# Designing a minibinder for a CENP-V/GFA domain

An exposed protein surface that mixes charge with nonpolar patches poses two chemical problems. Its charged groups need partners to replace the water they lose, while its nonpolar side chains need a closely fitting cover. The site here, on a CENP-V/GFA domain-containing protein from Micrococcales, is such a surface, with arginines scattered across strands and loops near valine, leucine and isoleucine.

Target sequence: MPTFIHTKPRARKAHTCCCCGRTIHPGEAYTRGVGLDRGAGAWTYRRCAHCAVAVGYVSGLTTAEEFEDRDLIETWEPDGIAENQVRRNVLQAQWRTPTGVLVPVPVLLHEDPAQPWRPTGIHIPLELL

Starting binder, 85 residues: PPYDLKIYIYRVDDDDNDGGMDEIILQLEIKDENGNEKELFVIIKGILKEIAKKVDVIRELEFKVDSEEEIVEIADKLVKKIKFQ

Co-folded model of the target and the binder:
């Protein structure tokens, strides 16, 4: 059974997000993952800040598989406009507006008072542009 | 000795270093006499790749230990050996 370690460094050089495929530029905060498997060794992967939030949200809805962040998003059945916009950005738009502006990092909603630690939704706060 | 300590050793590239550095990760699995298990990680950054390659040959170590203090001592000695070999 693999173990995963996540850290949130700032990029010192360009990286590619393993989920959406966009460039993570120097100076950006991103999530660096390390997978550890006693029989197979170790590997690394990188999520831009946007995809880290999206993958974290969607993996919390299902039993997540650890090999492909993009496959998780592809199989996700979003509920409503806000979630569909998140899915489209991972799979197609790479978190950019049609004019090329990087959108804000998505935020989680916590609307269940019985489980205040569990997100109930996700959206892109475009008003912050 | 009441504790069974296993240490797995991993090597990955250091993301923010282009100049021949790796990160070494120690995964410590600790089992007591009652079968209770604990897992700890030690992350060692900035290790020259020539040194890290020698560690890549050593993937698993096993110890019978008397105390948690001895576990910390073993881990510290291993970290120092990795940094200075």
């Amino acid at each position: 059974m693999p173990t995963f370690i996540h850290t949130k460094p700032r990029a010192r050089k360009a990286h590619t997000c393993c989920c959406c495929g966009r460039t993570i530029h120097p100076g950006e905060a991103y999530t660096r993952g390390v997978g550890l498997d006693r029989g197979a060794g170790a590997w690394t992967y990188r999520r831009c800040a946007h995809c880290a939030v999206a993958v974290g949200y969607v993996s919390g809805l299902t039993t997540a598989e650890e090999f492909e962040d993009r496959d998780l998003i592809e199989t996700w059945e979003p509920d409503g406009i806000a979630e569909n916009q998140v899915r489209r950005n991972v799979l197609q738009a790479q978190w950019r507006t049609p004019t090329g502006v990087l959108v804000p990092v998505p935020v989680l909603l916590h609307e269940d008072p019985a489980q205040p630690w569990r997100p109930t939704g996700i959206h892109i706060p475009l008003e912050l542009l | 000795p009441p504790y069974d300590l296993k240490i797995y050793i991993y090597r990955v590239d250091d993301d923010d270093n282009d100049g021949g550095m790796d990160e070494i990760i120690l995964q410590l699995e600790i089992k007591d006499e009652n079968g209770n298990e604990k897992e700890l990680f030690v992350i060692i950054k900035g290790i020259l790749k020539e040194i890290a390659k020698k560690v890549d040959v050593i993937r698993e170590l096993e110890f019978k230990v008397d105390s948690e203090e001895e576990i910390v001592e073993i881990a510290d000695k291993l970290v120092k050996k990795i940094k200075f070999q």

All structures and changes in binding described here come from computation, not experiment. Each round edits the parent sequence, meaning the best design so far, and is compared with it. Edits always refer to the binder.

## Round 1: D18R

Q: What does reversing a loop charge with D18R do?

A: The variant scores about level with the parent sequence, which stays. Asp18 has no lasting contact with the target, and Arg18 sits near the like charge of target Arg12. Binder Asp16 meanwhile gains hydrogen bonds to target His15 and Tyr30, which may offset any repulsion.

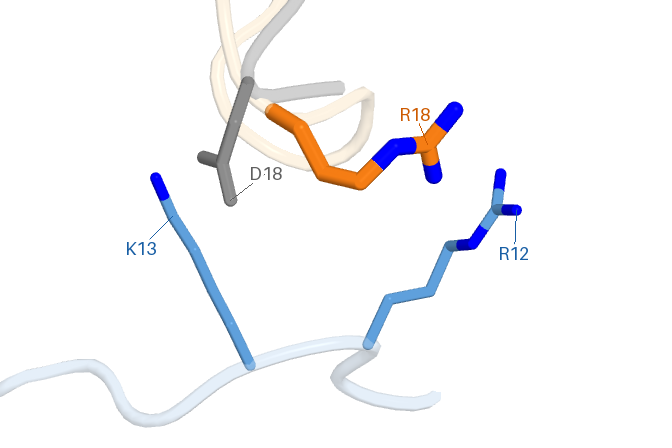
D18R near target Arg12 and Lys13, with the old side chain in gray, the new one in orange and target residues in blue. Throughout, dashed lines are the polar contacts of just the one model drawn; the discussion ignores those that don't recur across predictions.

## Round 2: E23K, E29A, E39P, F41A

Q: How does the binder fare with E23K, E29A, E39P and F41A in its second and third strands?

A: It scores far below the parent sequence, and the model cannot place it reliably. The edits remove the salt bridges from Glu23 to target Arg32 and from Glu29 to target Arg38, along with the Phe41 ring that covers target Thr3, Ile5 and Leu36. Proline may also disturb the third strand. Any of these could contribute.

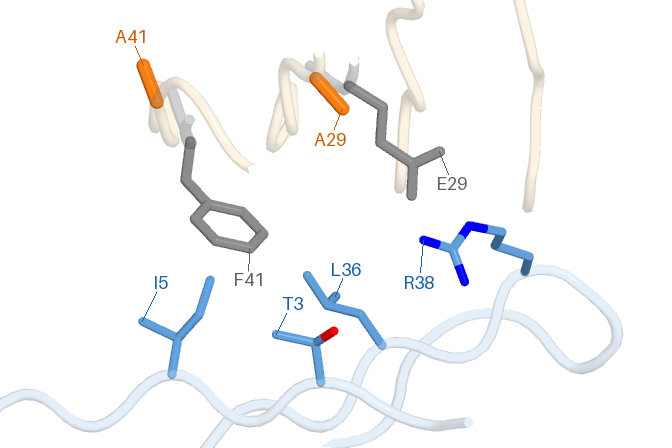
F41A and E29A overlaid on the earlier pose, with target Thr3, Ile5, Leu36 and Arg38.

## Round 3: D16F

Q: What happens when D16F puts an aromatic ring in the loop?

A: The modelled interaction gets weaker. Asp16 lies against target Arg12 and hydrogen-bonds to its backbone, whereas Phe16 finds no regular partner. Since a phenyl ring cannot replace that bond, the position probably favors a polar group.

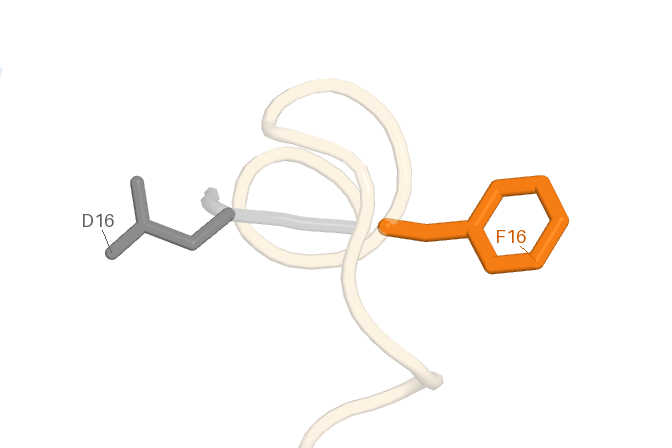
Close-up of D16F, with the old binder overlaid on the new pose.

## Round 4: D13P, N17S, E23P, F41Y

Q: What follows from combining D13P, N17S, E23P and F41Y?

A: The set is predicted to destabilize the complex severely, leaving no dependable binding mode. In the parent sequence, target Arg32 meets both the backbone of Asp13 and the carboxylate of Glu23. Pro23 removes that charge and may distort its strand, though its effect cannot be separated from the others.

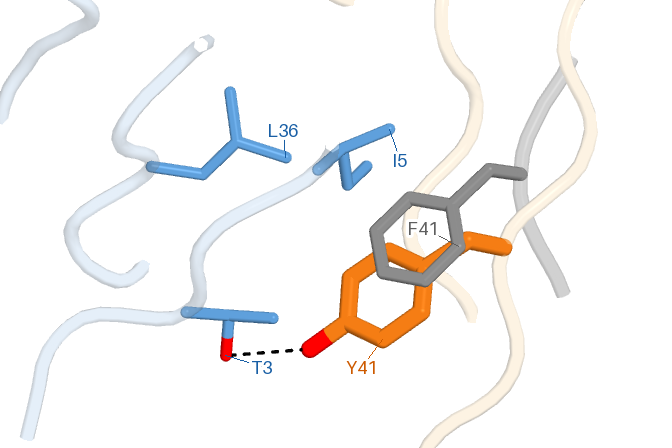
F41Y with target Thr3, Ile5 and Leu36.

## Round 5: Y8D, Y10I, D15W, E23N

Q: How do Y8D, Y10I, D15W and E23N affect the design?

A: It is predicted to bind far worse, and its placement becomes uncertain. Asp15 forms salt bridges with target Arg32 and Arg46, so replacing it along with Glu23 strips away Arg32's acidic partners. Also gone are the rings of Tyr8, beside target Arg38, and Tyr10, over target Leu36, Gly41 and Ala42.

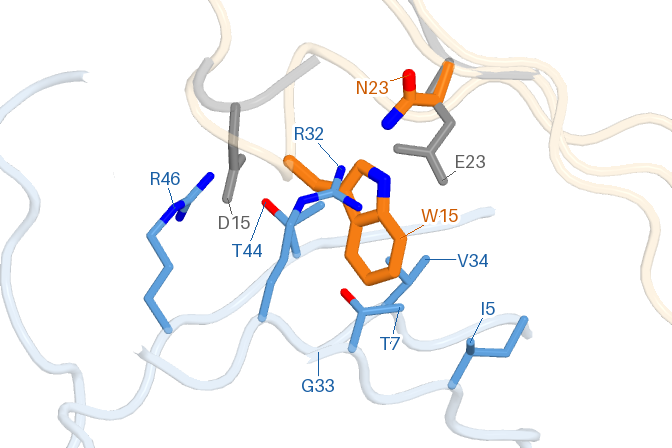
D15W and E23N overlaid on the earlier pose, with target residues including Arg32, Val34 and Arg46.

## Round 6: V12D, D16W, I25Y, F41Y

Q: What comes of V12D together with the aromatic edits D16W, I25Y and F41Y?

A: The modelled interaction gets much weaker, with no settled arrangement. Val12 rests on target Ala42 and Thr44, where a carboxylate may be costly to bury. Ile25 fits against target Val34 and Leu36, which tyrosine could crowd, and Trp16 removes the loop aspartate that bonds to target Arg12.

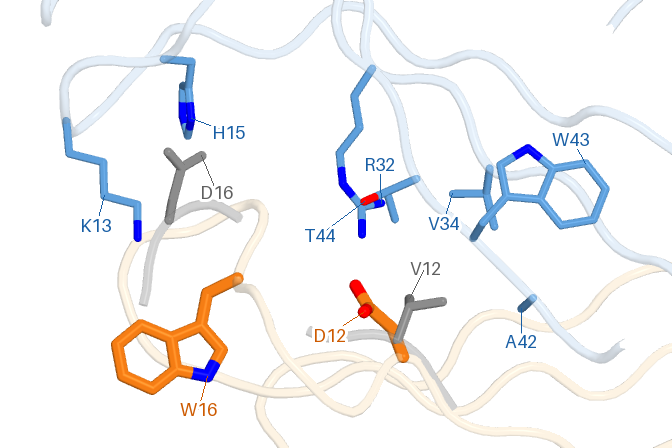
D16W and V12D overlaid on the earlier pose, with target residues including His15, Arg32, Ala42 and Thr44.

## Round 7: V12E, E23Q, I25V, F41I

Q: Where do the strand edits V12E, E23Q, I25V and F41I leave the binder?

A: It scores far below the parent sequence and cannot be positioned with confidence. Gln23 keeps glutamate's shape but lacks the charge that pairs with target Arg32. Val25 and Ile41 offer less cover around target Leu36, while Glu12 puts charge into a nonpolar contact. These changes plausibly add up.

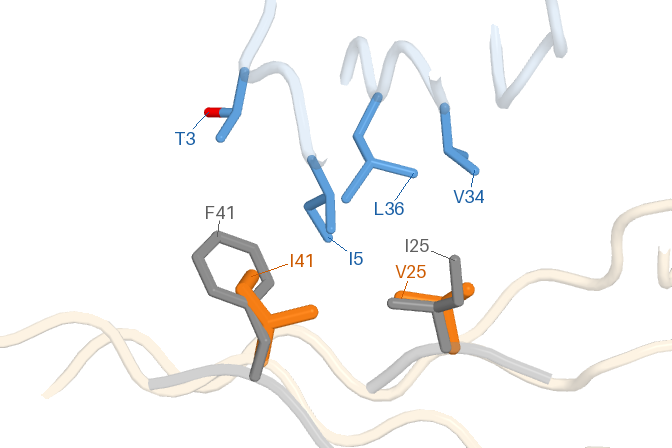
F41I and I25V overlaid on the earlier pose, with target Thr3, Ile5, Val34 and Leu36.

## Round 8: Y10L, D13E, D16S, E23W

Q: What is the effect of Y10L, D13E, D16S and E23W?

A: They are predicted to destabilize the complex greatly, and no trustworthy pose emerges. Leu10 gives up the flat ring over target Gly41 and Ala42, Ser16 removes an acid beside target Arg12, and Trp23 cannot form a salt bridge with target Arg32. No single edit can be blamed.

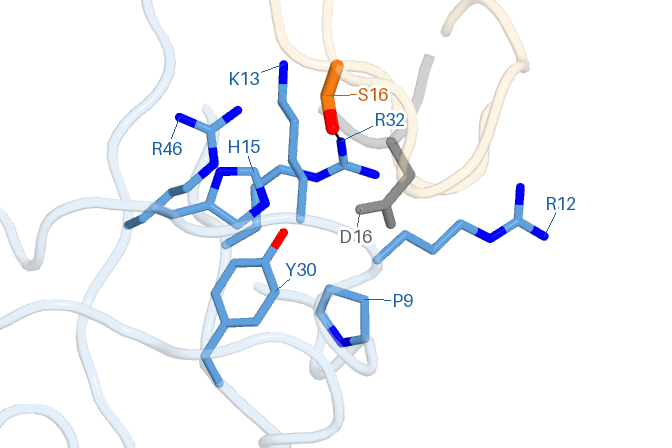
D16S with target residues including Arg12, His15, Tyr30 and Arg32.

## Round 9: Y8F, D18N, I25M, I43V

Q: How does the design respond to Y8F, D18N, I25M and I43V?

A: It is predicted to bind worse. Phe8 still meets target Arg38, Met25 still covers target Val34 and Leu36, and Asn18 stays free. Val43 loses the marginal touch that Ile43 has with target Ile5, but binder Asp16 gains hydrogen bonds. The contacts do not clearly explain the decline.

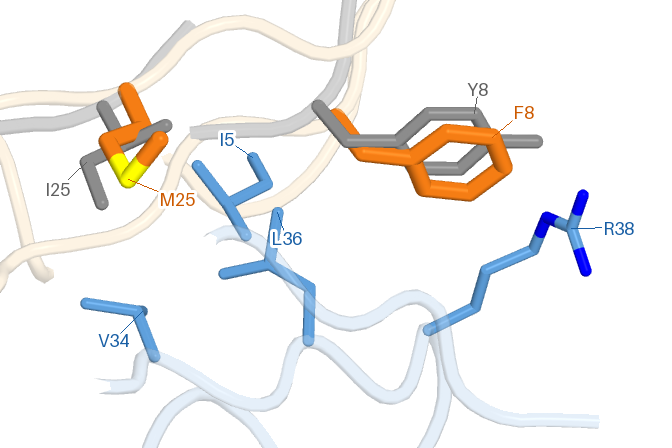
I25M and Y8F with target Ile5, Val34, Leu36 and Arg38.

## Round 10: Y10F

Q: What does removing a first-strand hydroxyl with Y10F do?

A: The modelled interaction is essentially unchanged, so the parent sequence keeps tyrosine. Phe10 covers target Leu36, Gly41 and Ala42 as before, and also reaches Asp37 and Arg38. The hydroxyl appears dispensable in this setting.

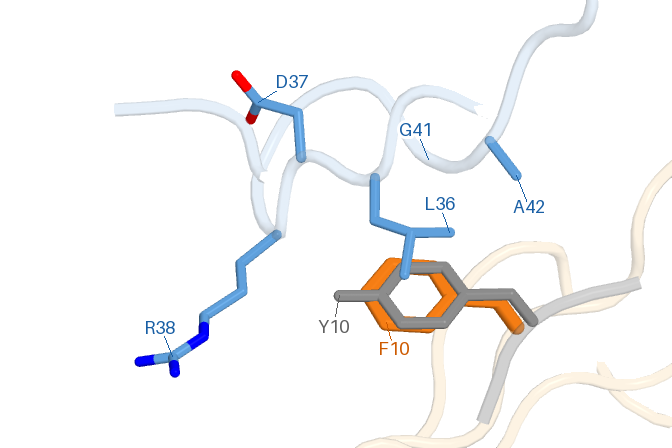
Y10F with target Leu36, Asp37, Arg38, Gly41 and Ala42.

## Round 11: F41Y

Q: What does adding a third-strand hydroxyl with F41Y alone do?

A: It is predicted to stabilize the complex and is carried forward. Tyr41 lies against target Thr3, Ile5 and Leu36 just as Phe41 does, so the contacts leave the gain unexplained. A hydroxyl may suit a partly exposed ring. The result suggests that the accompanying edits drove the losses in rounds 4 and 6.

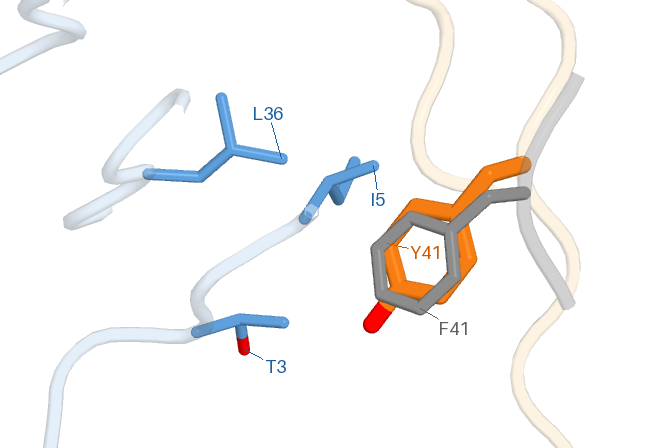
F41Y with target Thr3, Ile5 and Leu36.

## Round 12: V57L

Q: What happens when V57L enlarges a side chain in the binder's helix?

A: The variant scores below the parent sequence. Neither valine nor leucine holds a contact with the target, so the effect is presumably indirect, perhaps through the binder's own packing.

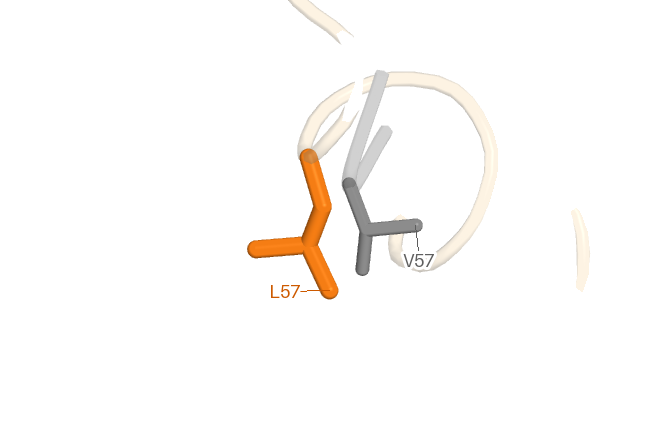
Close-up of V57L.

## Round 13: D13E, D15E, D16S, Q27Y

Q: How do D13E, D15E, D16S and Q27Y play out?

A: The modelled interaction gets weaker, despite new contacts. In the current parent's model, binder positions 13, 15 and 16 have no persistent partners. Now Glu13 makes a backbone hydrogen bond to target Arg32, Glu15 bonds to target His15 and Tyr30, and Ser16 touches target Arg12. Tyr27 takes over target Thr3 and Leu36 from Tyr41. A longer list of contacts need not mean better predicted binding.

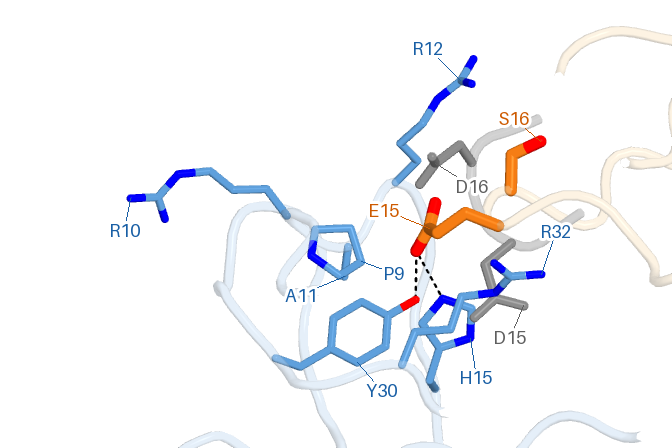
D15E and D16S with target residues including Arg12, His15, Tyr30 and Arg32.

## Round 14: D16E, D18P, Q27L, V57L

Q: What results from D16E, D18P, Q27L and V57L together?

A: The variant is predicted to bind better and becomes the parent sequence. Glu16 hydrogen-bonds to target His15, Tyr30 and the Arg12 backbone. Where Gln27 only grazes the target, Leu27 settles against its Thr3, Leu36 and Arg38. Binder Tyr41 again gives up target Thr3 and Leu36, while binder Glu39 gains a hydrogen bond to Thr3.

Pro18 and Leu57 stay off the interface, though proline may stiffen the loop. V57L scores lower on its own, and the gain belongs to the set as a whole.

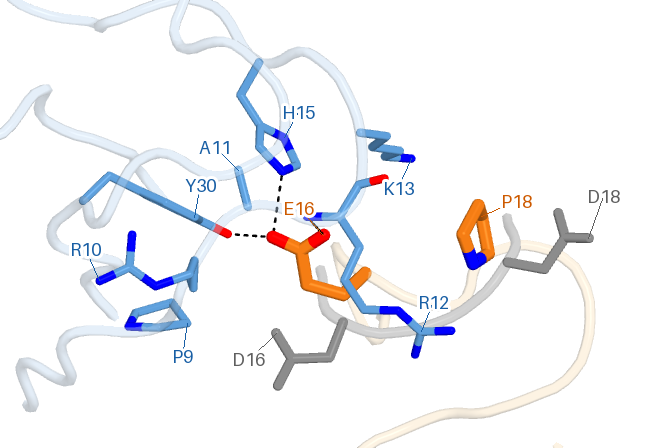
D16E and D18P with target residues including Ala11, Arg12, His15 and Tyr30.

## Round 15: Y10A

Q: What does trimming a first-strand side chain with Y10A do?

A: This single edit is predicted to destabilize the complex sharply. Tyr10 now spans target Leu36, Asp37, Gly41 and Ala42 and hydrogen-bonds to the Asp37 backbone, while Ala10 reaches only Leu36. Since phenylalanine is tolerated in round 10, the ring is probably what matters, lying flat where the target's side chains are small.

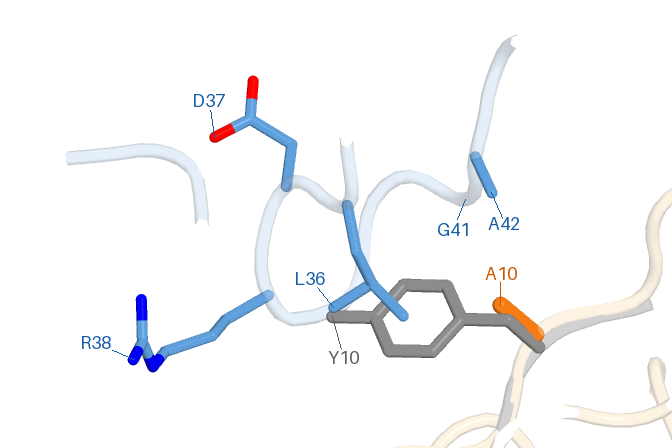
Y10A with target Leu36, Asp37, Arg38, Gly41 and Ala42.

## Round 16: D13N, P18R, E23Q, Y41W

Q: How does the binder take D13N, P18R, E23Q and Y41W?

A: It scores far below the parent sequence, and its position on the target is unresolved. Gln23 again removes a salt bridge to target Arg32, Arg18 adds positive charge near a basic surface, and Trp41 adds bulk at target Ile5. Each loss of Glu23 coincides with a large drop, but always alongside other edits.

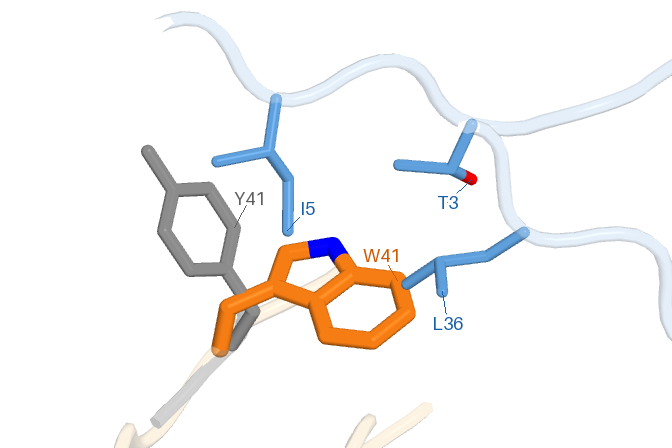
Y41W overlaid on the earlier pose, with target Thr3, Ile5 and Leu36.

## Round 17: D13P, E16D, N17S, E29V

Q: What do D13P, E16D, N17S and E29V do in combination?

A: The modelled interaction gets stronger, and all four edits are carried forward. Pro13 keeps the backbone hydrogen bond to target Arg32, which a carbonyl can make without help from a side chain. Asp16 retains Glu16's hydrogen bonds, and Ser17 remains free. Val29 trades a salt bridge for nonpolar contact with target Arg38, which pairs with binder Glu37 instead.

No edit is isolated here. Still, D13P and N17S also appear in round 4, which casts further suspicion on E23P there.

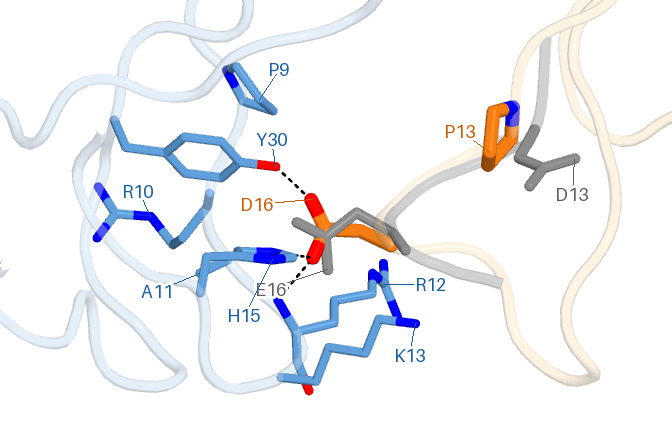
E16D and D13P with target residues including Ala11, Arg12, His15 and Tyr30.

## Round 18: R11H

Q: What is the effect of R11H in the first strand?

A: The variant is predicted to bind worse, so Arg11 stays. Neither side chain engages the target, yet binder Val12 loses target Thr44, and binder Asp15 loses its salt bridge with target Arg32. The edit may shift the strand and the loop that follows it.

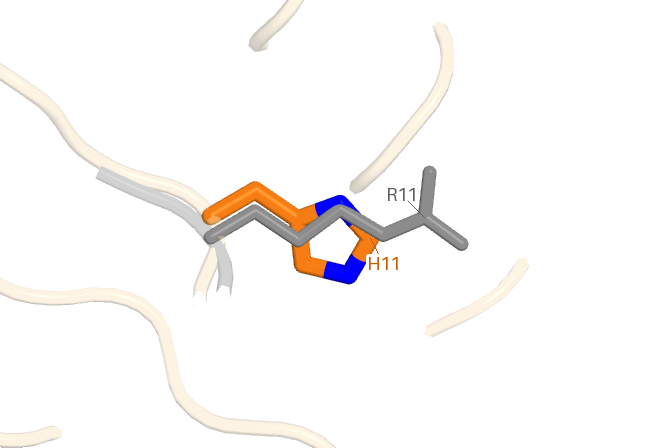
Close-up of R11H.

## What this target wants

The overall best design comes from round 17. It scores far above the start, with a confidently predicted interface, and differs by D13P, N17S, D18P, Q27L, E29V, F41Y and V57L.

Final binder: PPYDLKIYIYRVPDDDSPGGMDEIILLLVIKDENGNEKELYVIIKGILKEIAKKVDLIRELEFKVDSEEEIVEIADKLVKKIKFQ

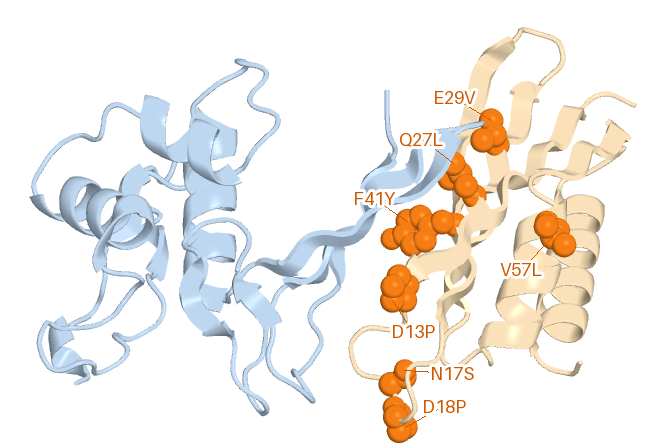
The final complex, with the target in pale blue, the binder in pale orange and side chains that differ from the start as orange spheres.

The predictions favor a nonpolar center bordered by acids. The clearest need is an aromatic ring at binder position 10, over target Leu36, Gly41 and Ala42. Around it, the best design places Ile25 on target Val34 and Leu36, Leu27 on target Thr3 and Leu36, and Val12 on target Thr44. At position 41, beside target Ile5, tyrosine is favored over phenylalanine.

At the border, binder Asp15 pairs with target Arg32 and Arg46, and binder Glu23 with Arg32. Position 16 suits aspartate or glutamate, bonding to target His15, Tyr30 and the Arg12 backbone. Target Arg38 takes nonpolar cover from binder Tyr8 and Val29, and charge from binder Glu37 and Glu39.

The predictions argue against alanine at binder position 10 and phenylalanine at 16. Less directly, since the evidence comes from combined edits, they warn against replacing Glu23 or putting an acid at position 12. Positions 11 and 57 also call for care, because edits away from the contact surface can still weaken predicted binding.